The target is nickel-type superoxide dismutase maturation protease from Candidatus Saccharibacteria bacterium, possibly one domain of it.

Target sequence: MKKMLYIRRVVGKSMWPILDPEQVVLVMRKRRYREEDVVVILHDGKEKIKRIREEHRGRFDMRGDNPARSTDSRHFGLIEKSDIIGKVIWPRV

Starting binder, a nanobody, with residues counted straight along the chain rather than by an antibody scheme: EVQLVESGGGLVQTGDSLRLSCAASGSGFPIEFAAWFRQAPGKQRELVARVERDGSTDYADFAKVRFTISRDTAKQTVYLQMSSLRPEDTAVYYCAVRIFFNVYWGQGTQVTVSS

Modelled complex:
């Protein structure tokens, strides 16, 4: 049985001021993800939190809300759905 | 339910000024911070300015001289005063506010600056 809901702590400033460093979020695994969802991804062996800018044929362009402090799809390209851990469902972002 | 209403956008000429407003309704609780973002066609959404509950402000480099963020706590309203507008300021402008833990986004207001 796959885990559907879990808690994560924000690391870094890639989503600041929308999410603060060390802020706690609830993350839910979804069947589908949409543009503007804030998601946790697994990339380069690390969990990262980003906003989906666009979807291109089942792959996702990820962006931090704080571009100056975000390493995202501008640097590492599109992310497969299988690498999305889940969507931030609380707090509202 | 918290709702944000953005207003003040429109079509203006290079050199003009505009004041954007973002009014929050549906909550009696204070805005912890507010920010303006903008997104031009084909570009990434970017932070323009933010103001904290204590009044401290921060601006993107492109906005530091020409734009001023402010708030009117009694009206639960946040403003962006834009001066010396240029064609590159053409974008949809979005306000975002935090009330308690939640961030709420406005629908966006178009600003178009013609040469």
């Amino acid at each position: 049985m796959k885990k559907m809901l879990y808690i994560r702590r924000v690391v870094g400033k890639s989503m600041w001021p929308i999410l603060d460093p060390e802020q706690v979020v609830l993350v839910m695994r979804k069947r589908r993800y949409r543009e503007e969802d804030v998601v946790v991804i697994l990339h380069d062996g690390k969990e990262k939190i980003k906003r989906i800018r666009e979807e291109h044929r089942g792959r996702f362009d990820m962006r931090g809300d704080n571009p100056a402090r975000s390493t995202d799809s501008r640097h590492f390209g599109l992310i497969e759905k299988s690498d999305i851990i889940g969507k931030v469902i609380w707090p509202r972002v | 339910e918290v709702q944000l209403v953005e207003s003040g956008g429109g079509l203006v000429q290079t050199g003009d000024s505009l004041r954007l407003s973002c009014a929050a309704s549906g909550s009696g609780f204070p805005i912890e911070f507010a920010a303006w973002f903008r997104q031009a066609p084909g570009k990434q959404r970017e932070l323009v300015a933010r103001v904290e509950r204590d009044g401290s402000t921060d601006y993107a480099d492109f906005a530091k001289v020409r734009f001023t963020i402010s708030r009117d706590t009694a009206k639960q309203t946040v403003y962006l005063q834009m001066s010396s507008l240029r064609p590159e300021d053409t974008a949809v402008y979005y306000c975002a506010v935090r009330i308690f833990f939640n961030v709420y986004w406005g629908q966006g207001t178009q600003v178009t600056v013609s040469s």

The structures and the binding outcomes described here are all computed by models; none of them has been measured in an experiment.

The first variant is built on the starting design, which serves as the parent, the name used throughout for the best design so far. It carries three substitutions in CDR3, the longest of the nanobody's three variable loops: arginine 98 to tyrosine, valine 103 to glutamine and tyrosine 104 to phenylalanine. In the parent, the side chain of Arg98 hydrogen-bonds to the backbone of the target's Ile18 and forms a salt bridge with the target's Asp20. Val103 rests against Ile18 and pairs backbone to backbone with the target's Arg92, which Tyr104 also covers. For this binder, the trio is predicted to hinder binding severely. The model no longer places the variant on the target with any confidence, so no new contacts can be read. Tyrosine has no positive charge to offer Asp20, which may contribute, but the three changes cannot be separated. The parent stays as it was.

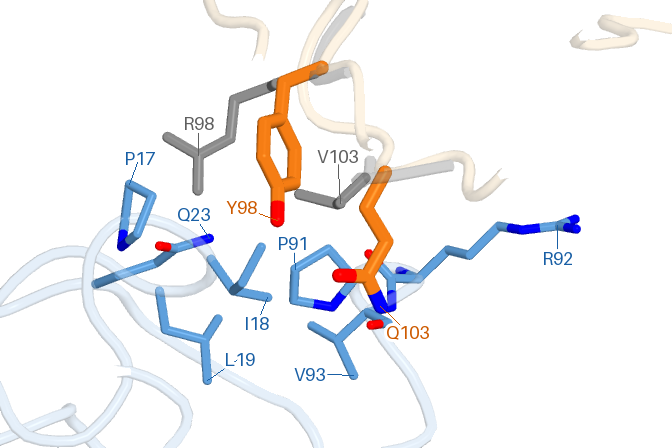
Arginine 98 to tyrosine and valine 103 to glutamine, laid onto the earlier design's pose, with the old side chains in gray, the new ones in orange and target residues including Ile18, Gln23 and Arg92 in blue. Dashes in these pictures mark polar contacts in a single prediction; a bond that most other predictions lack is treated as absent in the text.

The second variant has a single substitution, phenylalanine 101 to asparagine, also in CDR3. Phe101 lies against the target's Trp90, near the end of the target chain. Relative to the parent, predicted binding persists essentially unchanged. Asn101 still sits against Trp90, even though a greasy aromatic ring has become a small polar group. The likely inference is that this spot does not depend on the ring. The parent is kept.

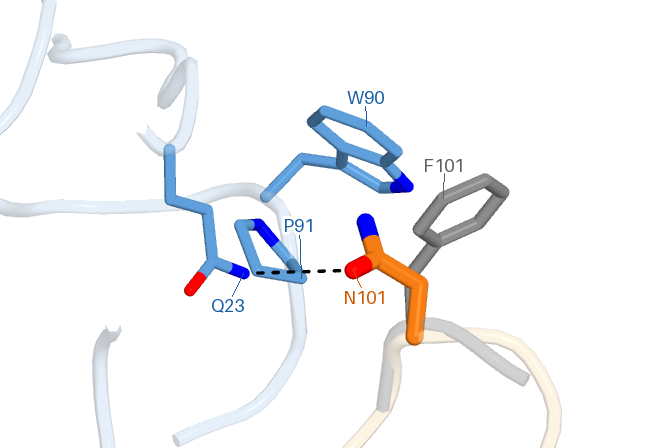
Phenylalanine 101 to asparagine, with the target's Gln23, Trp90 and Pro91.

The third variant combines phenylalanine 33 to leucine in CDR1, arginine 98 to tyrosine, and phenylalanine 101 to glycine. Phe33 packs against the target's Pro17, Arg98 holds Asp20 and the backbone of Ile18, and Phe101 covers Trp90. With all three in place, binding to the target is predicted to be far weaker than for the parent. Again the model finds no trustworthy placement. Two aromatic rings and a positive charge disappear together, a plausible cause as a set, though nothing here says which loss matters most. The parent does not change.

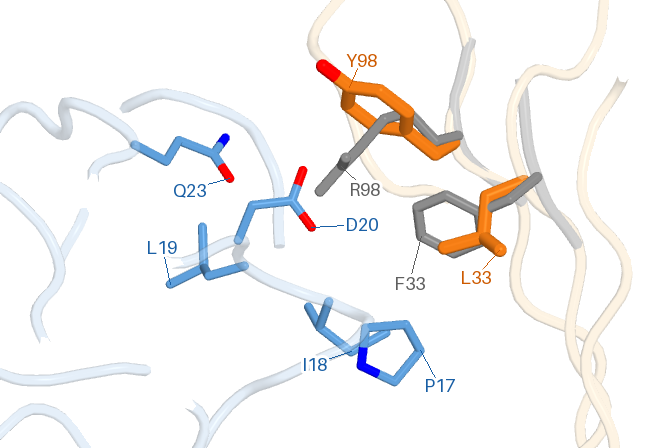
Arginine 98 to tyrosine and phenylalanine 33 to leucine, laid onto the earlier design's pose, with the target's Pro17, Ile18 and Asp20 among the residues drawn.

The fourth variant changes three CDR3 residues: alanine 96 to isoleucine, phenylalanine 101 to tyrosine and asparagine 102 to serine. Ala96 only grazes the target's Ile18, and Phe101 covers Trp90. Asn102 lies against the target's Arg92, and its side chain hydrogen-bonds to that residue's backbone. Upon these substitutions, the complex is expected to form about as readily as before. Ile96 still makes only a light touch, Tyr101 stays on Trp90, and Ser102 keeps both the hydrogen bond and the packing at Arg92. Serine is also small and polar, which probably explains why it can stand in for asparagine. The parent is retained.

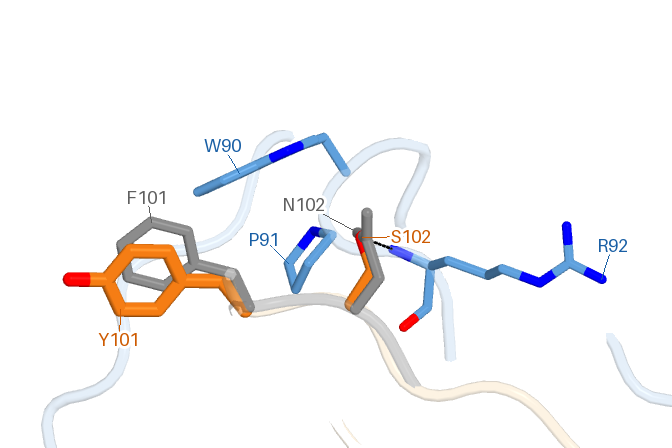
Phenylalanine 101 to tyrosine and asparagine 102 to serine, beside the target's Trp90, Pro91 and Arg92.

The fifth variant makes one substitution, asparagine 102 to isoleucine, at the residue whose side chain bonds to the backbone of Arg92. Compared with the parent, it produces much looser predicted binding. The modelled complex loses its confident arrangement altogether. Isoleucine is greasy and cannot form a side-chain hydrogen bond, so the loss of that bond is the likely reason. The parent carries on unaltered.

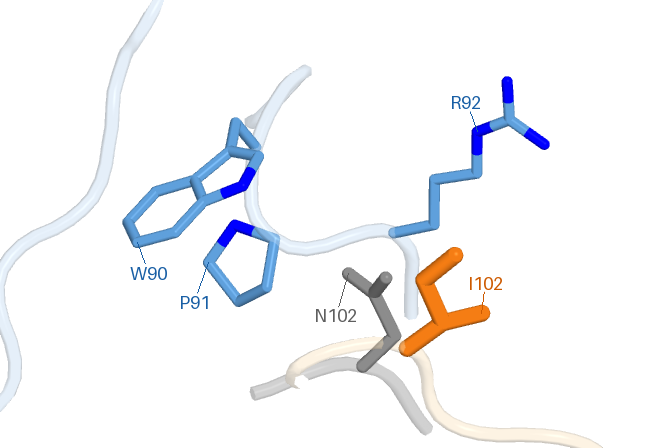
Asparagine 102 to isoleucine, with the target's Trp90, Pro91 and Arg92.

The sixth variant replaces the neighbouring residue, valine 103 to tyrosine. Val103 nestles against Ile18, while its backbone pairs with the backbone of Arg92. For this binder, the substitution is predicted to hinder binding severely. No reliable pose remains from which to read contacts. Tyrosine is much larger than valine, so a lack of room for it beside the target is a reasonable inference. The parent remains in place.

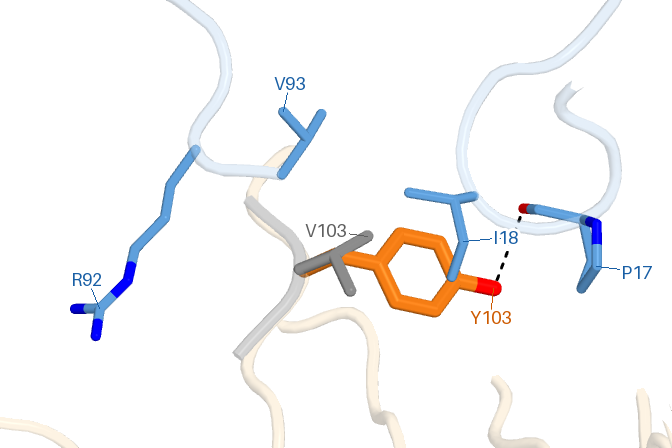
Valine 103 to tyrosine, with the target's Pro17, Ile18, Arg92 and Val93.

The seventh variant joins arginine 50 to methionine in CDR2 with alanine 96 to arginine and arginine 98 to leucine in CDR3. Arg50 lies along the target's Trp16 and Pro17, Ala96 grazes Ile18, and Arg98 bridges to Asp20 and bonds to the backbone of Ile18. Relative to the parent, predicted binding deteriorates sharply. The model cannot settle on where the binder sits. Leucine cannot form a salt bridge with Asp20, which may be part of the trouble, but the variant does not isolate any one change. The parent is still the starting design.

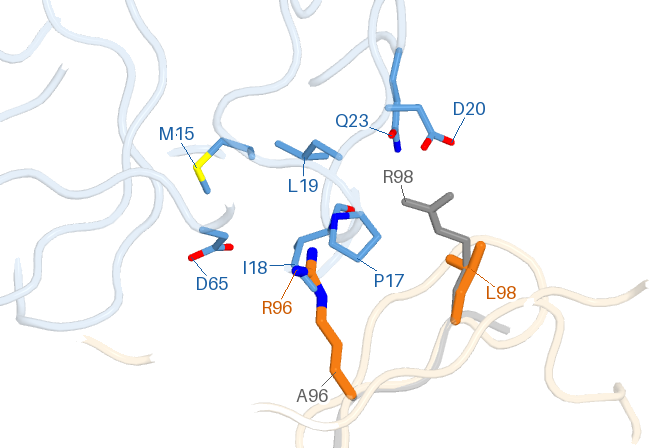
Arginine 98 to leucine and alanine 96 to arginine, laid onto the earlier design's pose, with the target's Ile18, Asp20 and Asp65 among the residues drawn.

The eighth variant returns to CDR3 with phenylalanine 101 to isoleucine, at the residue that covers Trp90. With isoleucine in place, predicted binding to the target is about the same as for the parent. Ile101 packs against both Trp90 and Pro91. A branched greasy side chain appears to serve as well as a ring here, in keeping with the asparagine and tyrosine results. The parent stands.

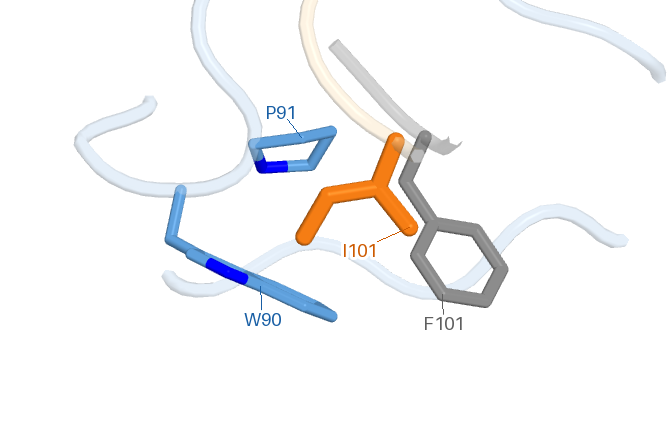
Phenylalanine 101 to isoleucine, with the target's Trp90 and Pro91.

The ninth variant makes one substitution in each variable loop: phenylalanine 33 to tryptophan in CDR1, aspartate 58 to tyrosine in CDR2 and phenylalanine 100 to leucine in CDR3. Phe33 packs on Pro17, whereas neither Asp58 nor Phe100 has a steady contact with the target. Upon these substitutions, the complex is predicted to form more readily than the parent's. Trp33 now reaches Ile18 as well as Pro17, and Tyr58 packs on Trp16, while Leu100 still has no steady contact. The added aromatic surface probably helps, although the three changes were never tried apart. All three are carried forward, and this variant becomes the parent.

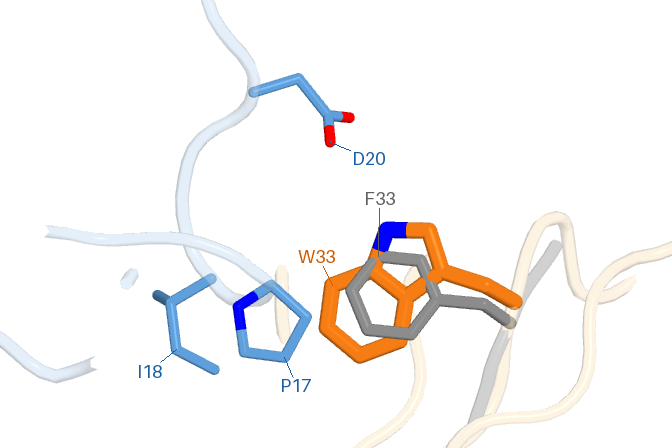
Phenylalanine 33 to tryptophan, with the target's Pro17, Ile18 and Asp20.

The tenth variant starts from that new parent and changes arginine 50 to lysine, tyrosine 58 to lysine and asparagine 102 to arginine. In this parent, Arg50 packs on Trp16 and Pro17, bonds through its side chain to the backbone of Pro17, and forms a salt bridge with Asp20. Tyr58 covers Trp16, and Asn102 keeps its place at Arg92. Compared with the parent, the trio produces far looser predicted binding. The computed pose falls apart. Arginine at 102 would set a positive charge close to the target's own Arg92, a possible source of repulsion, but the shares of the three changes are unknown. The parent keeps Arg50, Tyr58 and Asn102.

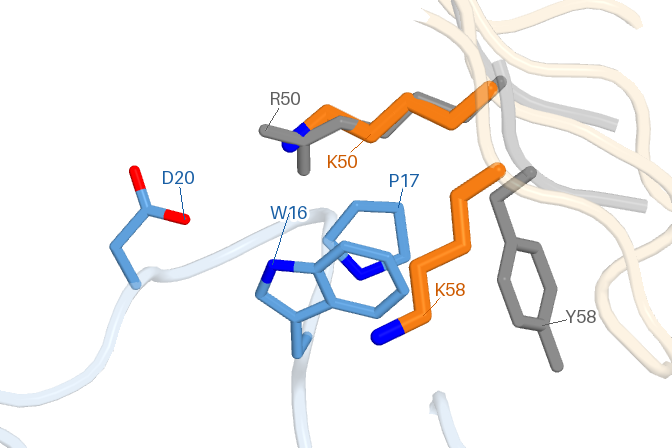
Arginine 50 to lysine and tyrosine 58 to lysine, with the target's Trp16, Pro17 and Asp20.

The eleventh variant repeats phenylalanine 101 to asparagine, now in the improved parent, where Phe101 still packs on Trp90. For this binder, the substitution is predicted to be binding-neutral. Asn101 makes only light touches to Gln23, Trp90, Pro91 and Arg92 of the target. Contact thins out without a predicted cost, which suggests that packing at this position contributes little. The parent is unchanged.

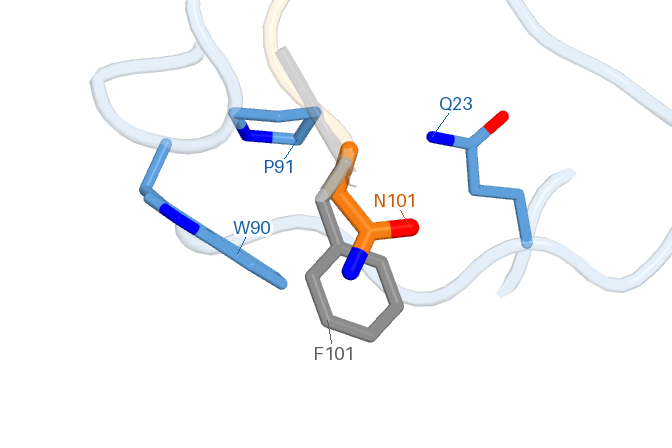
Phenylalanine 101 to asparagine in the newer parent, with the target's Gln23, Trp90 and Pro91.

The twelfth variant substitutes glycine 28 to serine in CDR1, at a position with no steady target contact. Relative to the parent, predicted binding persists at about the same level. Ser28 makes no steady contact either, so a small change away from the interface plausibly goes unnoticed. The parent continues with Gly28.

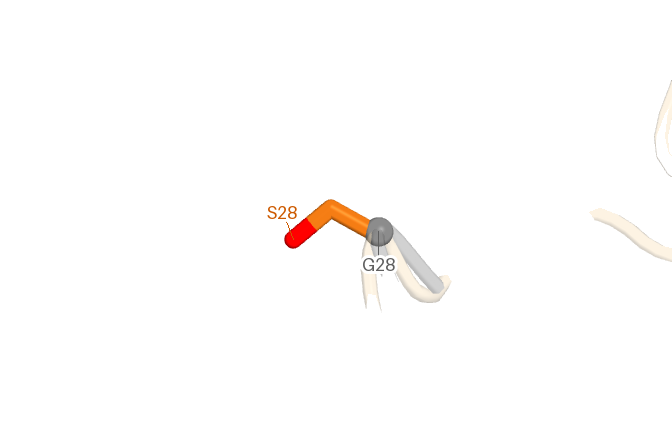
Glycine 28 to serine, with no target residue close enough to be drawn.

The thirteenth variant makes one substitution in CDR2, glutamate 52 to alanine. Glu52 has no steady contact with the target. With alanine in place, binding to the target is predicted to be stronger than for the parent. Ala52 touches nothing steadily, and Arg50 even loses its hydrogen bond to the backbone of Pro17 and its salt bridge with Asp20. The contacts therefore do not explain the gain. Alanine 52 is carried forward, and this variant is the new parent.

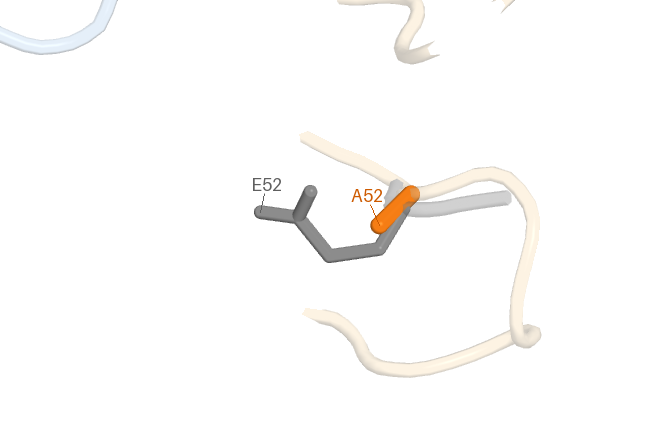
Glutamate 52 to alanine, with no target residue close enough to be drawn.

The fourteenth variant tests tyrosine 104 to phenylalanine alone. Tyr104 packs on the target's Arg92. Upon this substitution, the complex is predicted to form as readily as the parent's. Phe104 packs on Arg92 in the same way. The two side chains differ only by a hydroxyl group, which is evidently not needed in the model. The parent keeps Tyr104.

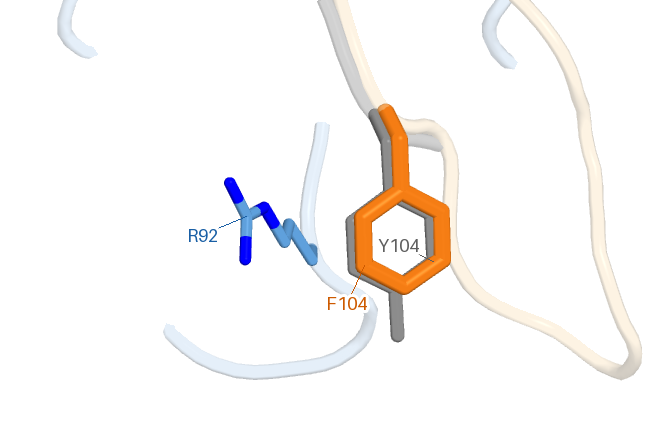
Tyrosine 104 to phenylalanine, with the target's Arg92.

The fifteenth variant combines alanine 52 back to glutamate with asparagine 102 to serine and valine 103 to tyrosine. Ala52 has no steady contact, Asn102 bonds to the backbone of Arg92, and Val103 sits on Ile18 while pairing with the backbone of Arg92. Compared with the parent, the trio produces far looser predicted binding. No dependable pose survives. The bulk of tyrosine 103 is a likely contributor, since that substitution alone had the same effect in the starting design, but the other two cannot be cleared here. The parent is untouched.

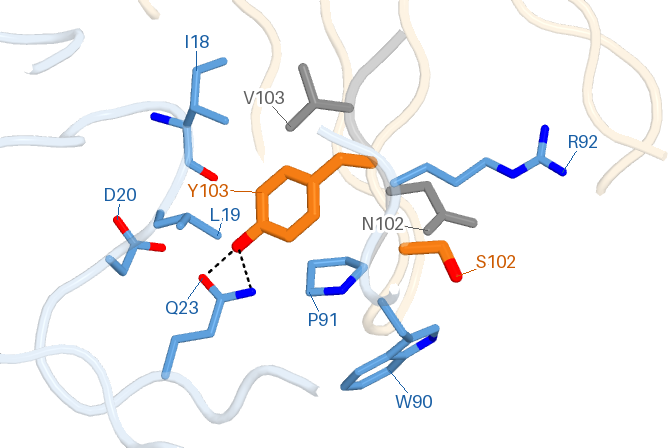
Valine 103 to tyrosine and asparagine 102 to serine, with the target's Ile18, Trp90 and Arg92 among the residues drawn.

The sixteenth variant carries phenylalanine 101 to tyrosine by itself, at the residue covering Trp90. For this binder, the change is predicted to be binding-neutral. Tyr101 packs on Trp90 just as Phe101 does, and an added hydroxyl seems to make no difference at so tolerant a position. The parent holds.

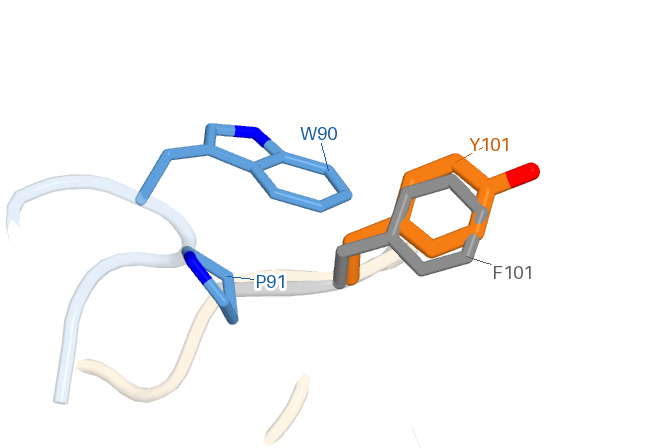
Phenylalanine 101 to tyrosine, with the target's Trp90 and Pro91.

The seventeenth variant changes arginine 98 to leucine, phenylalanine 101 to tryptophan and tyrosine 104 to glutamate. In this parent, Arg98 forms a salt bridge with Asp20, Phe101 packs on Trp90, and Tyr104 packs on Arg92. Relative to the parent, predicted binding deteriorates severely. This time the new contacts can be read: Leu98 has no steady partner, Trp101 stays on Trp90, and Glu104 forms a salt bridge with Arg92. The lost partnership with Asp20 is a reasonable suspect, and the new salt bridge evidently does not make up the deficit, but the changes remain entangled. The parent is preserved.

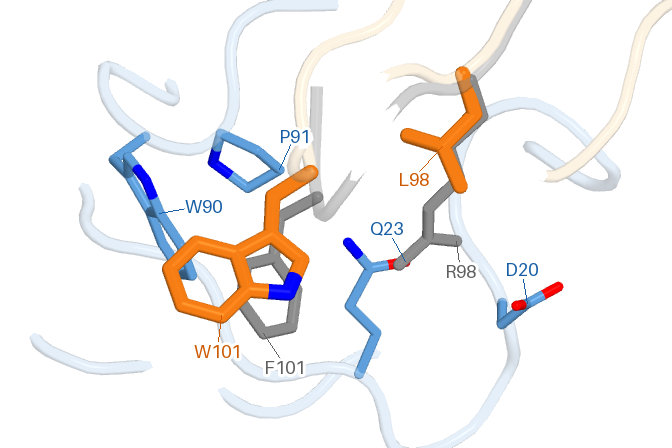
Phenylalanine 101 to tryptophan and arginine 98 to leucine, with the target's Asp20, Gln23, Trp90 and Pro91.

The eighteenth variant makes a single substitution, valine 103 to arginine, where valine packs on Ile18 and pairs backbone to backbone with Arg92. With arginine in place, predicted binding to the target is far weaker than for the parent. Yet Arg103 keeps the backbone pairing and packs on Ile18 and Val93. Its side chain also bonds to Gln23 and to the backbone of Ile18, and bridges to Asp20, while the binder's Gln44 gains a hydrogen bond to the target's Arg63. The contacts alone do not explain this result; the cost of fitting a long, charged side chain where a small greasy one sat is one possibility. The parent is not replaced.

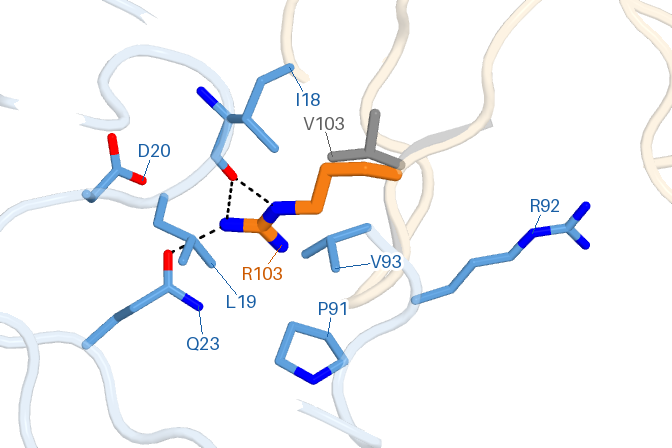
Valine 103 to arginine, with the target's Ile18, Asp20, Gln23 and Arg92 among the residues drawn.

The best design overall is therefore the parent from the thirteenth variant. It differs from the starting design by tryptophan 33, alanine 52, tyrosine 58 and leucine 100, and its predicted binding is far better than the starting design's.

Final binder sequence: EVQLVESGGGLVQTGDSLRLSCAASGSGFPIEWAAWFRQAPGKQRELVARVARDGSTYYADFAKVRFTISRDTAKQTVYLQMSSLRPEDTAVYYCAVRILFNVYWGQGTQVTVSS

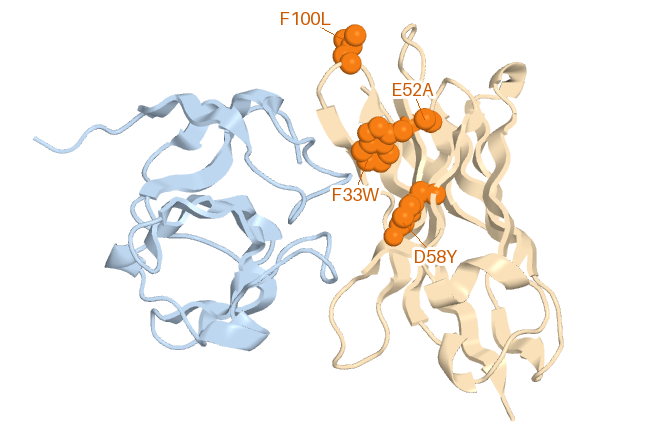
The whole final complex, with the target in pale blue, the binder in pale orange and the side chains that differ from the starting design as orange spheres.

Taken together, the predictions favor a binder that covers the target's Trp16, Pro17 and Ile18 with broad, largely greasy surface while gripping the end of the chain around Arg92. Large aromatic residues at 33 and 58 suit the first patch, though their benefit was seen only in combination. Arginine at 50 lies along the same patch, and arginine at 98 faces the acidic Asp20. Every variant that replaced either arginine fared far worse, but always with other changes present, so keeping both is prudent rather than proven.

Around Arg92, position 102 favors a small polar side chain that can hydrogen-bond to the target's backbone. Asparagine does this, and serine was tolerated in one combination; isoleucine alone was predicted to be very damaging. Position 103 favors valine: tyrosine and arginine each failed alone, and glutamine failed in company, so larger side chains are best avoided there. Position 104 favors an aromatic ring, with or without its hydroxyl.

Position 101 is forgiving, since asparagine, isoleucine and tyrosine all performed like phenylalanine; glycine and tryptophan appeared only in failing combinations and remain unjudged. At position 52, alanine is favored over glutamate for reasons the contacts do not show. That gain, like the failure of the contact-rich arginine 103, is a reminder that counting contacts is not enough to predict how a substitution will fare.